# A nanobody against a putative pterin-4-alpha-carbinolamine dehydratase

The starting design is a 117-residue nanobody modelled against helices and a neighbouring loop of its target, a putative pterin-4-alpha-carbinolamine dehydratase.

Target sequence: MMAEREPTCSDAEVEAALAALPGWYLQDGWIRRVFTTDGWPTTLMLVNAIGYVAEAAYHHPDLSVTWGRVIVKLRTHSAGGLTPKDFELARRLEEVVLWRPAGPGLTGTPNAFVRGGDPR

Starting nanobody: QVQLQESGGGLVQPGGSLRLSCAASGSITSSSTVGWYRQAPGKQREPVAISFSGGLILYAEPVKGRFTISRDNAQNKVYLQMNSLKPEDTAVYYCWLEEDPYSPISWGQGTQVTVSS

Structure prediction before any mutation:
């Protein structure tokens, strides 16, 4: 039944969701996120972390990967546009990728590691 | 067009709590998207929380872990539970409703929240 297919998000829904996901932006029908890294080894670790989360969610981004940067690109192919799945995975990626310890035990990496980057 | 009315705003000390309510004249269903925005003096209106059709909920970073959006479909109401309030939460809070993806957006008139010693 056609009602079983997830409808795409309205322009208003996309605007509201992106406003709640700082750093994510709409370009050419995809939501996108730039992450910058402190070099190629960290970039490869990031690609694998994103890949792990995407496979566990069974919803997969396109990635553009360069020496110190990964651009994550999301949309729902089967729906022909953006759906809540795209925003749900985006939120999870923010939580995983940019997680840093806040408690008294773990002190976190001293390295620049992974940071949110400019949307370009 | 659906009309929305917020209530529950007021003056509260830092660390306090408030619960905002939003009553809708139309139906809030599983197809509806609802949310809360806020506007502080001299600033642009910014998102606080959105509850998508289908159940996904997103929170703006400054409020994560402190605010909770919820719905009561039987009563056509949306709620925002605000805990651990800070002075920077001071704003007019607006309820927002899209009955389905093809409907016009309805906004409430706003309710003032002031967090001050």
């Amino acid at each position: 039944m056609m009602a079983e297919r997830e409808p795409t998000c309205s322009d208003a829904e996309v605007e509201a969701a992106l406003a709640a996901l700082p750093g994510w932006y709409l370009q050419d029908g995809w939501i996108r996120r730039v992450f910058t890294t402190d070099g190629w080894p960290t970039t490869l670790m990031l690609v694998n972390a994103i890949g792990y989360v995407a496979e566990a969610a069974y919803h997969h981004p396109d990635l553009s990967v360069t020496w110190g940067r990964v651009i994550v690109k999301l949309r729902t192919h089967s729906a022909g546009g953006l759906t809540p799945k795209d925003f749900e995975l985006a939120r999870r990626l923010e939580e995983v990728v940019l997680w840093r310890p806040a408690g008294p035990g773990l002190t976190g990496t001293p390295n620049a590691f992974v940071r949110g980057g400019d949307p370009r | 067009q659906v009309q929305l009315q917020e209530s529950g705003g007021g003056l509260v000390q830092p660390g306090g709590s408030l619960r905002l309510s939003c009553a809708a004249s139309g139906s809030i269903t599983s197809s509806s998207t609802v949310g809360w925005y806020r506007q502080a003096p001299g600033k642009q209106r910014e998102p606080v929380a959105i509850s998508f059709s289908g159940g996904l909920i997103l929170y703006a970073e400054p409020v994560k872990g402190r605010f909770t959006i919820s719905r009561d479909n039987a009563q056509n109401k949306v709620y925002l539970q605000m805990n651990s309030l800070k002075p920077e939460d001071t704003a007019v809070y607006y309820c927002w409703l899209e009955e389905d993806p093809y409907s016009p957006i309805s906004w409430g008139q706003g309710t003032q929240v002031t967090v001050s010693s």

Numbering runs sequentially along each chain, not by an antibody scheme. The binder's CDR2 lays Ile50, Phe52, Leu56 and Leu58 on a patch that includes target Ala16, Ala17, Ala20, Pro84 and Phe87. Binder Thr33 in CDR1 and Glu98 in CDR3 both meet target Glu13.

All structures and binding changes here are computed predictions, not measurements. Each trial alters the parent, the best design so far.

## The CDR1 and CDR3 loops

Does T33N affect how the nanobody binds? It seems to: predicted binding weakens sharply. Binder Thr33 hydrogen-bonds to target Glu13 and rests against it, whereas the Asn33 variant cannot be placed reliably. Asparagine's different reach may suit this parent poorly.

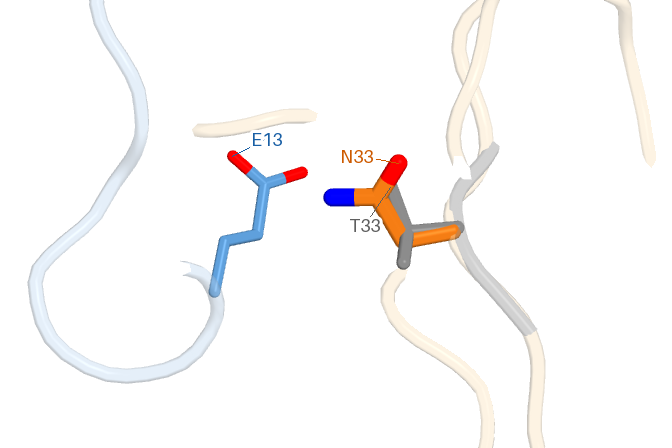
T33N overlaid on the parent's pose near target Glu13, with the old side chain gray, the new one orange and the target blue. Each close-up shows one of several predicted models, with close polar atoms joined by dashes; the description keeps to bonds found in a majority of the models.

Would you expect Y102D to loosen the binder's hold? Yes, the modelled hold loosens. Neither residue at this CDR3 position keeps steady contact with the target. Elsewhere, binder Leu56 leaves target Phe87, and binder Ile57 loses its backbone hydrogen bond to target Arg91, so the effect appears indirect.

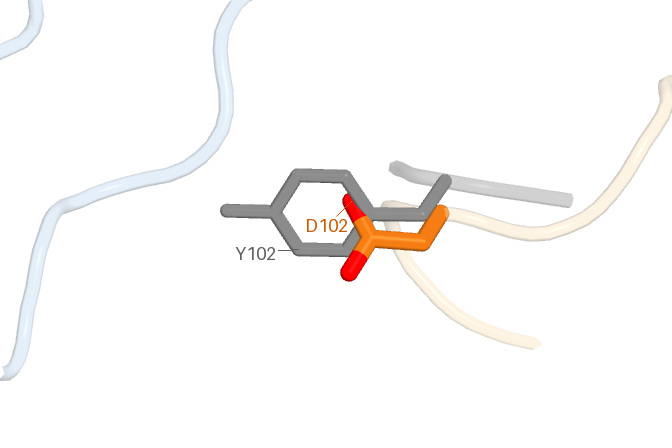
Y102D, with the parent overlaid on the new pose and no target residue close enough to draw.

In which direction does T33Y push binding? Steeply downward, in the prediction. No dependable pose remains, perhaps because a bulky ring does not fit where the small threonine meets target Glu13.

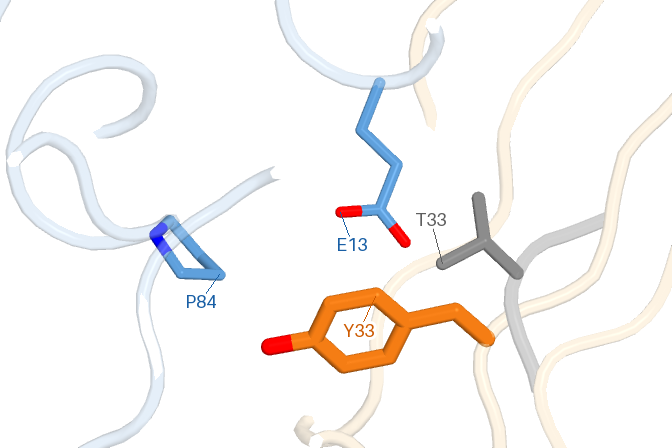
T33Y beside target Glu13 and Pro84.

## CDR2 and the target's helices

Suppose L58I were introduced: what would happen to binding? It is predicted to weaken greatly. Binder Leu58 nestles against target Ala17, Ala20 and Arg91, but the variant has no trustworthy placement. Isoleucine is equally large but branches nearer the backbone, which suggests that shape matters here.

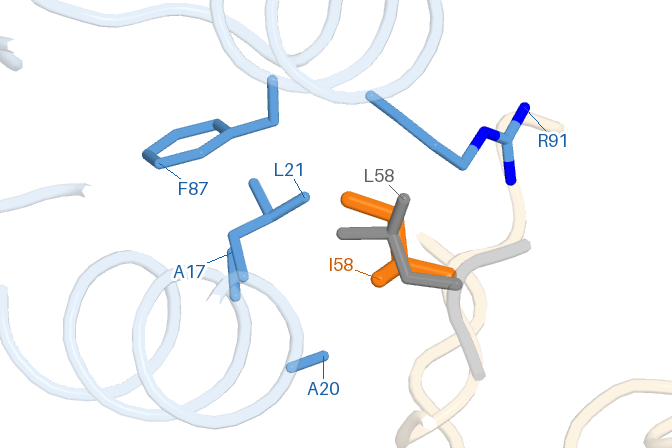
L58I among target Ala17, Ala20, Phe87 and Arg91.

True or false: L58V would favor binding? False; it strongly disfavors computed binding. Again the pose is uncertain. Valine shares isoleucine's early branch and is shorter, so it probably cannot reproduce leucine's fit against the target alanines.

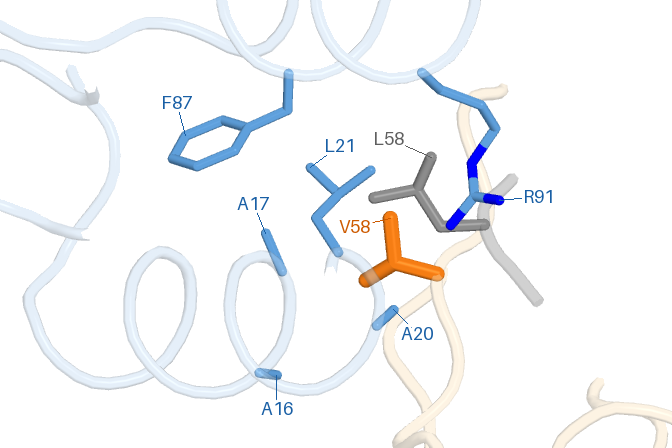
L58V among target Ala16, Ala17, Ala20 and Arg91.

Does F52S make a difference? Apparently so: predicted binding falls far below the parent's. Binder Phe52 lies against target Glu13, Ala17 and Pro84, and serine yields no convincing complex. A small polar group likely leaves that surface uncovered.

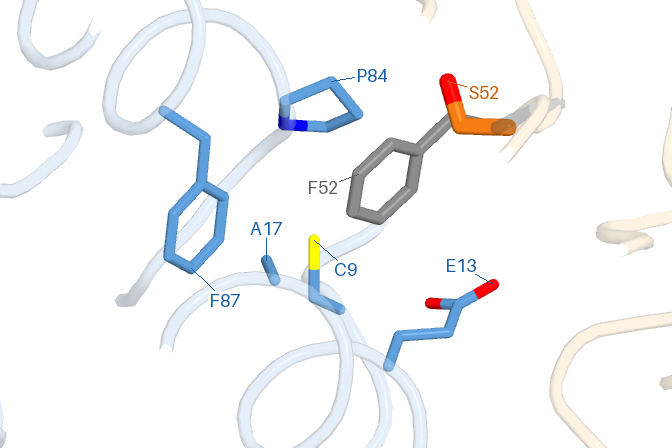
F52S overlaid on the parent's pose near target Glu13, Ala17 and Pro84.

## Around target Glu13 and Ala20

Would you expect E98R+Y102D to loosen the hold? No, the predicted hold tightens, and this variant becomes the parent. Binder Glu98 hydrogen-bonds to target Ser10 but puts a negative charge beside target Glu13. Arg98 instead forms a salt bridge with that glutamate and a hydrogen bond to the backbone of target Thr8. Binder Tyr37, Phe52 and Glu61 also gain contacts with target Glu15, Cys9 and Ala19, respectively. Binder Asp102 has no lasting contact and is unfavorable alone, so the charge reversal at position 98 is the likely source of the gain.

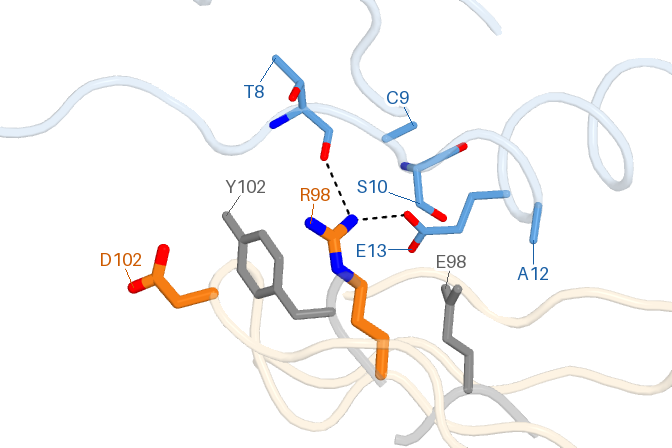
E98R+Y102D with target Thr8, Ser10 and Glu13.

Which way does L58V+Y59R move binding? Far downward, by prediction, leaving no reliable pose. In the parent, binder Tyr59 only grazes target Ala19 and Ala20, while Leu58 is well seated. The earlier result for L58V could account for the loss, so the effect of Y59R is unknown.

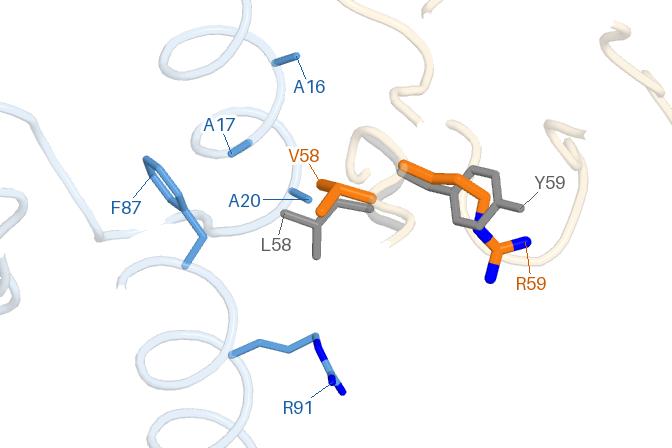
L58V+Y59R with target Ala17, Ala20 and Arg91.

Suppose T33N were made in the current parent: what would follow? Predicted binding improves, and the substitution is carried forward. Like threonine, binder Asn33 touches target Glu13 and hydrogen-bonds to it, so the contacts do not explain the gain. The same substitution fares badly in the starting design; possibly binder Arg98 now holds the glutamate where asparagine can engage it well.

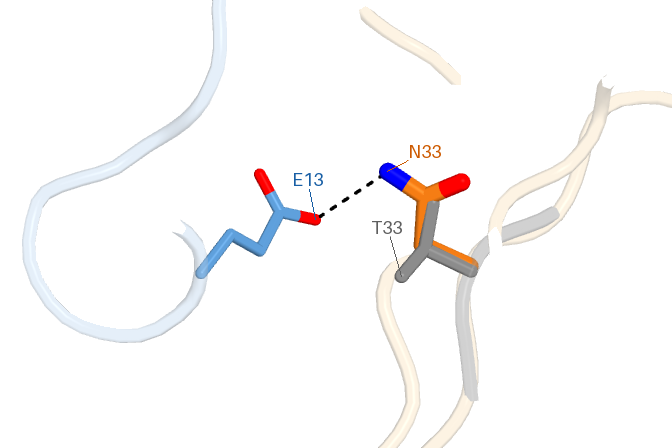
T33N beside target Glu13.

True or false: W96Y would favor binding relative to the parent? True, as modelled, and it joins the parent. In CDR3, binder Trp96 leans on target Glu13. Tyr96 keeps that contact and adds hydrogen bonds to target Ser10 and Glu13, so its hydroxyl plausibly suits this polar spot. Nearby, binder Tyr37 trades target Glu15 for packing against Ala12 and Ala16, and binder Trp107 also reaches target Ala12.

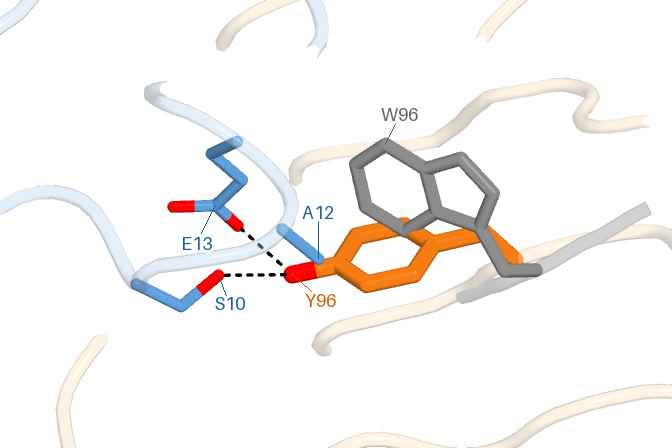
W96Y with target Ser10, Ala12 and Glu13.

Would you expect L58I to loosen this parent's hold? Yes, the computed hold loosens greatly. Binder Ile58 keeps leucine's contact with target Ala17 but loses Ala20 and Arg91. Binder Phe52 and Leu56 also slip off target Ala17 and Phe87, respectively, suggesting that the altered branching unsettles the wider patch.

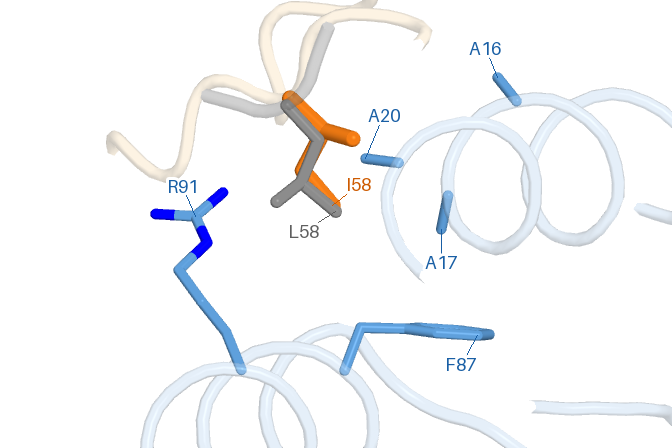
L58I among target Ala17, Ala20, Phe87 and Arg91.

## Across CDR2 and CDR3

In which direction does Y59L+P101T push binding? Neither; the prediction stays about level, and the parent is retained. Binder position 59 still only brushes target Ala19 and Ala20, while binder Thr101 meets target Pro7 as proline does.

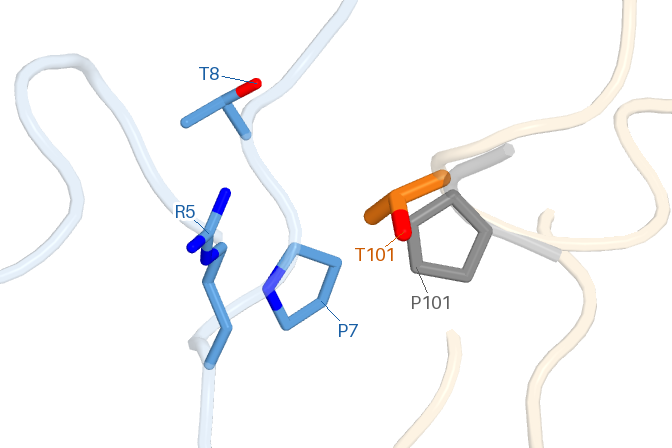
P101T near target Arg5, Pro7 and Thr8.

Suppose F52K+Y96N were introduced: how would binding respond? It is expected to weaken severely, and no credible pose emerges. Lysine puts a charge where the binder's phenyl ring covers target Cys9, Glu13, Ala17 and Pro84. Asparagine is probably too short to replace tyrosine's bonds to target Ser10 and Glu13. Either substitution, or both, could be responsible.

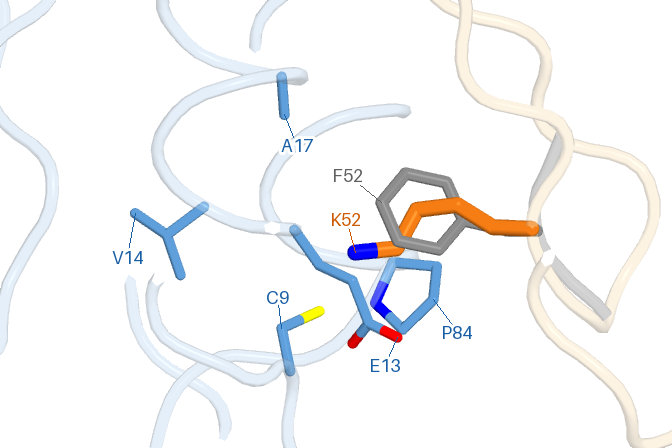
F52K overlaid on the parent's pose near target Cys9, Glu13, Ala17 and Pro84.

True or false: F52Y+R98L would favor binding? False; predicted binding is far poorer, and the binder's placement becomes uncertain. Leucine cannot make arginine's salt bridge to target Glu13, and an added hydroxyl may crowd the site around binder position 52. This trial cannot separate the two effects.

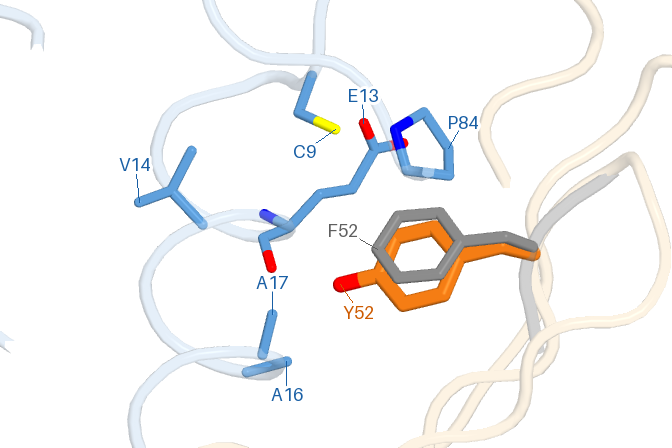
F52Y overlaid on the parent's pose near target Cys9, Glu13, Ala17 and Pro84.

Does Y59L+R98S affect binding? It seems to: modelled binding drops steeply. Binder Ser98 hydrogen-bonds to target Glu13, but the salt bridge and the bond to target Thr8 are gone, and binder Leu58 loses target Arg91. Binder Leu59 skims target Ala20. Since Y59L is tolerated alongside P101T, losing the arginine is the likelier cause.

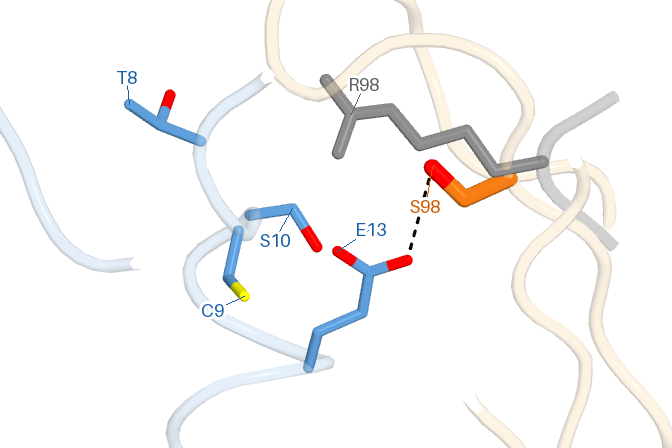
R98S with target Thr8, Ser10 and Glu13.

Would you expect I105V to loosen the hold? No, the predicted hold is about the same, and the parent stands. Both side chains make only glancing contact with target Ser10, so one carbon fewer seems to matter little.

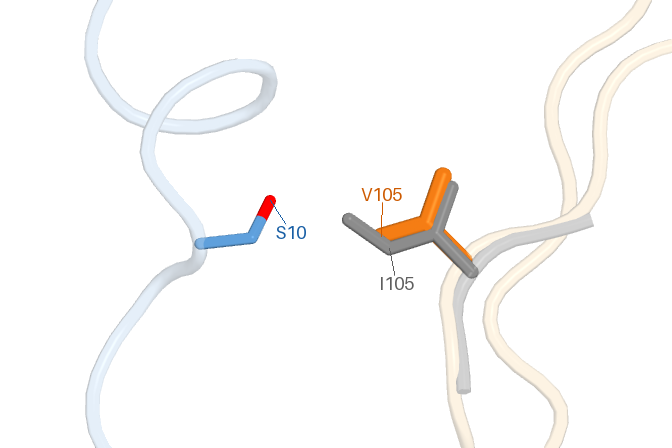
I105V near target Ser10.

Where does P101S push binding? Essentially nowhere in the prediction, so it is not carried forward. Binder Ser101 keeps proline's contact with target Pro7, which suggests that the ring is dispensable.

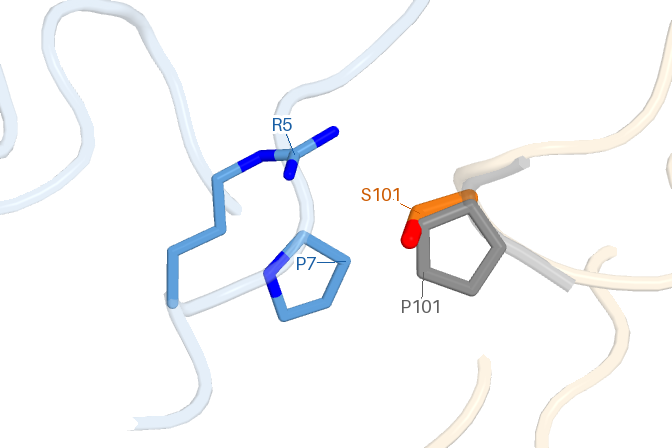
P101S near target Arg5 and Pro7.

## The whole interface

The best design carries T33N+W96Y+E98R+Y102D. Its interface is modelled with confidence, and its predicted binding is far better than the starting design's.

Final nanobody: QVQLQESGGGLVQPGGSLRLSCAASGSITSSSNVGWYRQAPGKQREPVAISFSGGLILYAEPVKGRFTISRDNAQNKVYLQMNSLKPEDTAVYYCYLREDPDSPISWGQGTQVTVSS

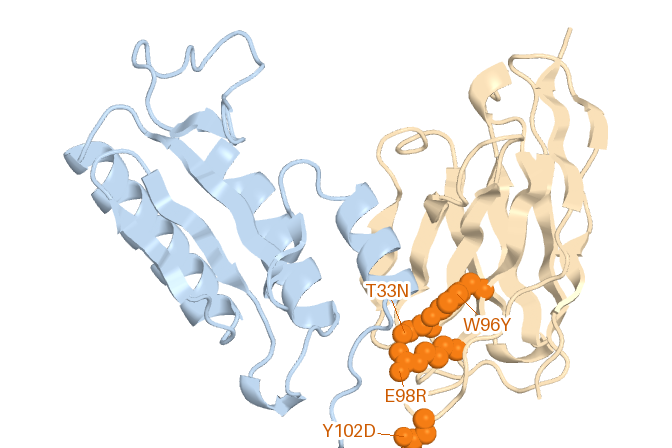
The final complex, with the target pale blue, the binder pale orange and the side chains of T33N+W96Y+E98R+Y102D as orange spheres.

The predictions favor a binder that surrounds target Glu13 with complementary partners: a long, positive Arg98, a hydrogen-bonding aromatic Tyr96 and, once the arginine is present, Asn33. Beside this cluster, they favor closely fitted nonpolar side chains on the target's helices, especially binder Phe52 and Leu58. Binder Tyr37, Ile50 and Leu56 add packing, though no trial varies them. Binder positions 59, 101 and 105 appear to tolerate some change.

On the binder, the predictions argue against isoleucine or valine at 58, a small polar residue at 52 and an acidic or neutral residue at 98. In the starting design at least, they also disfavor a bulky ring at 33, and either T33N or Y102D made alone.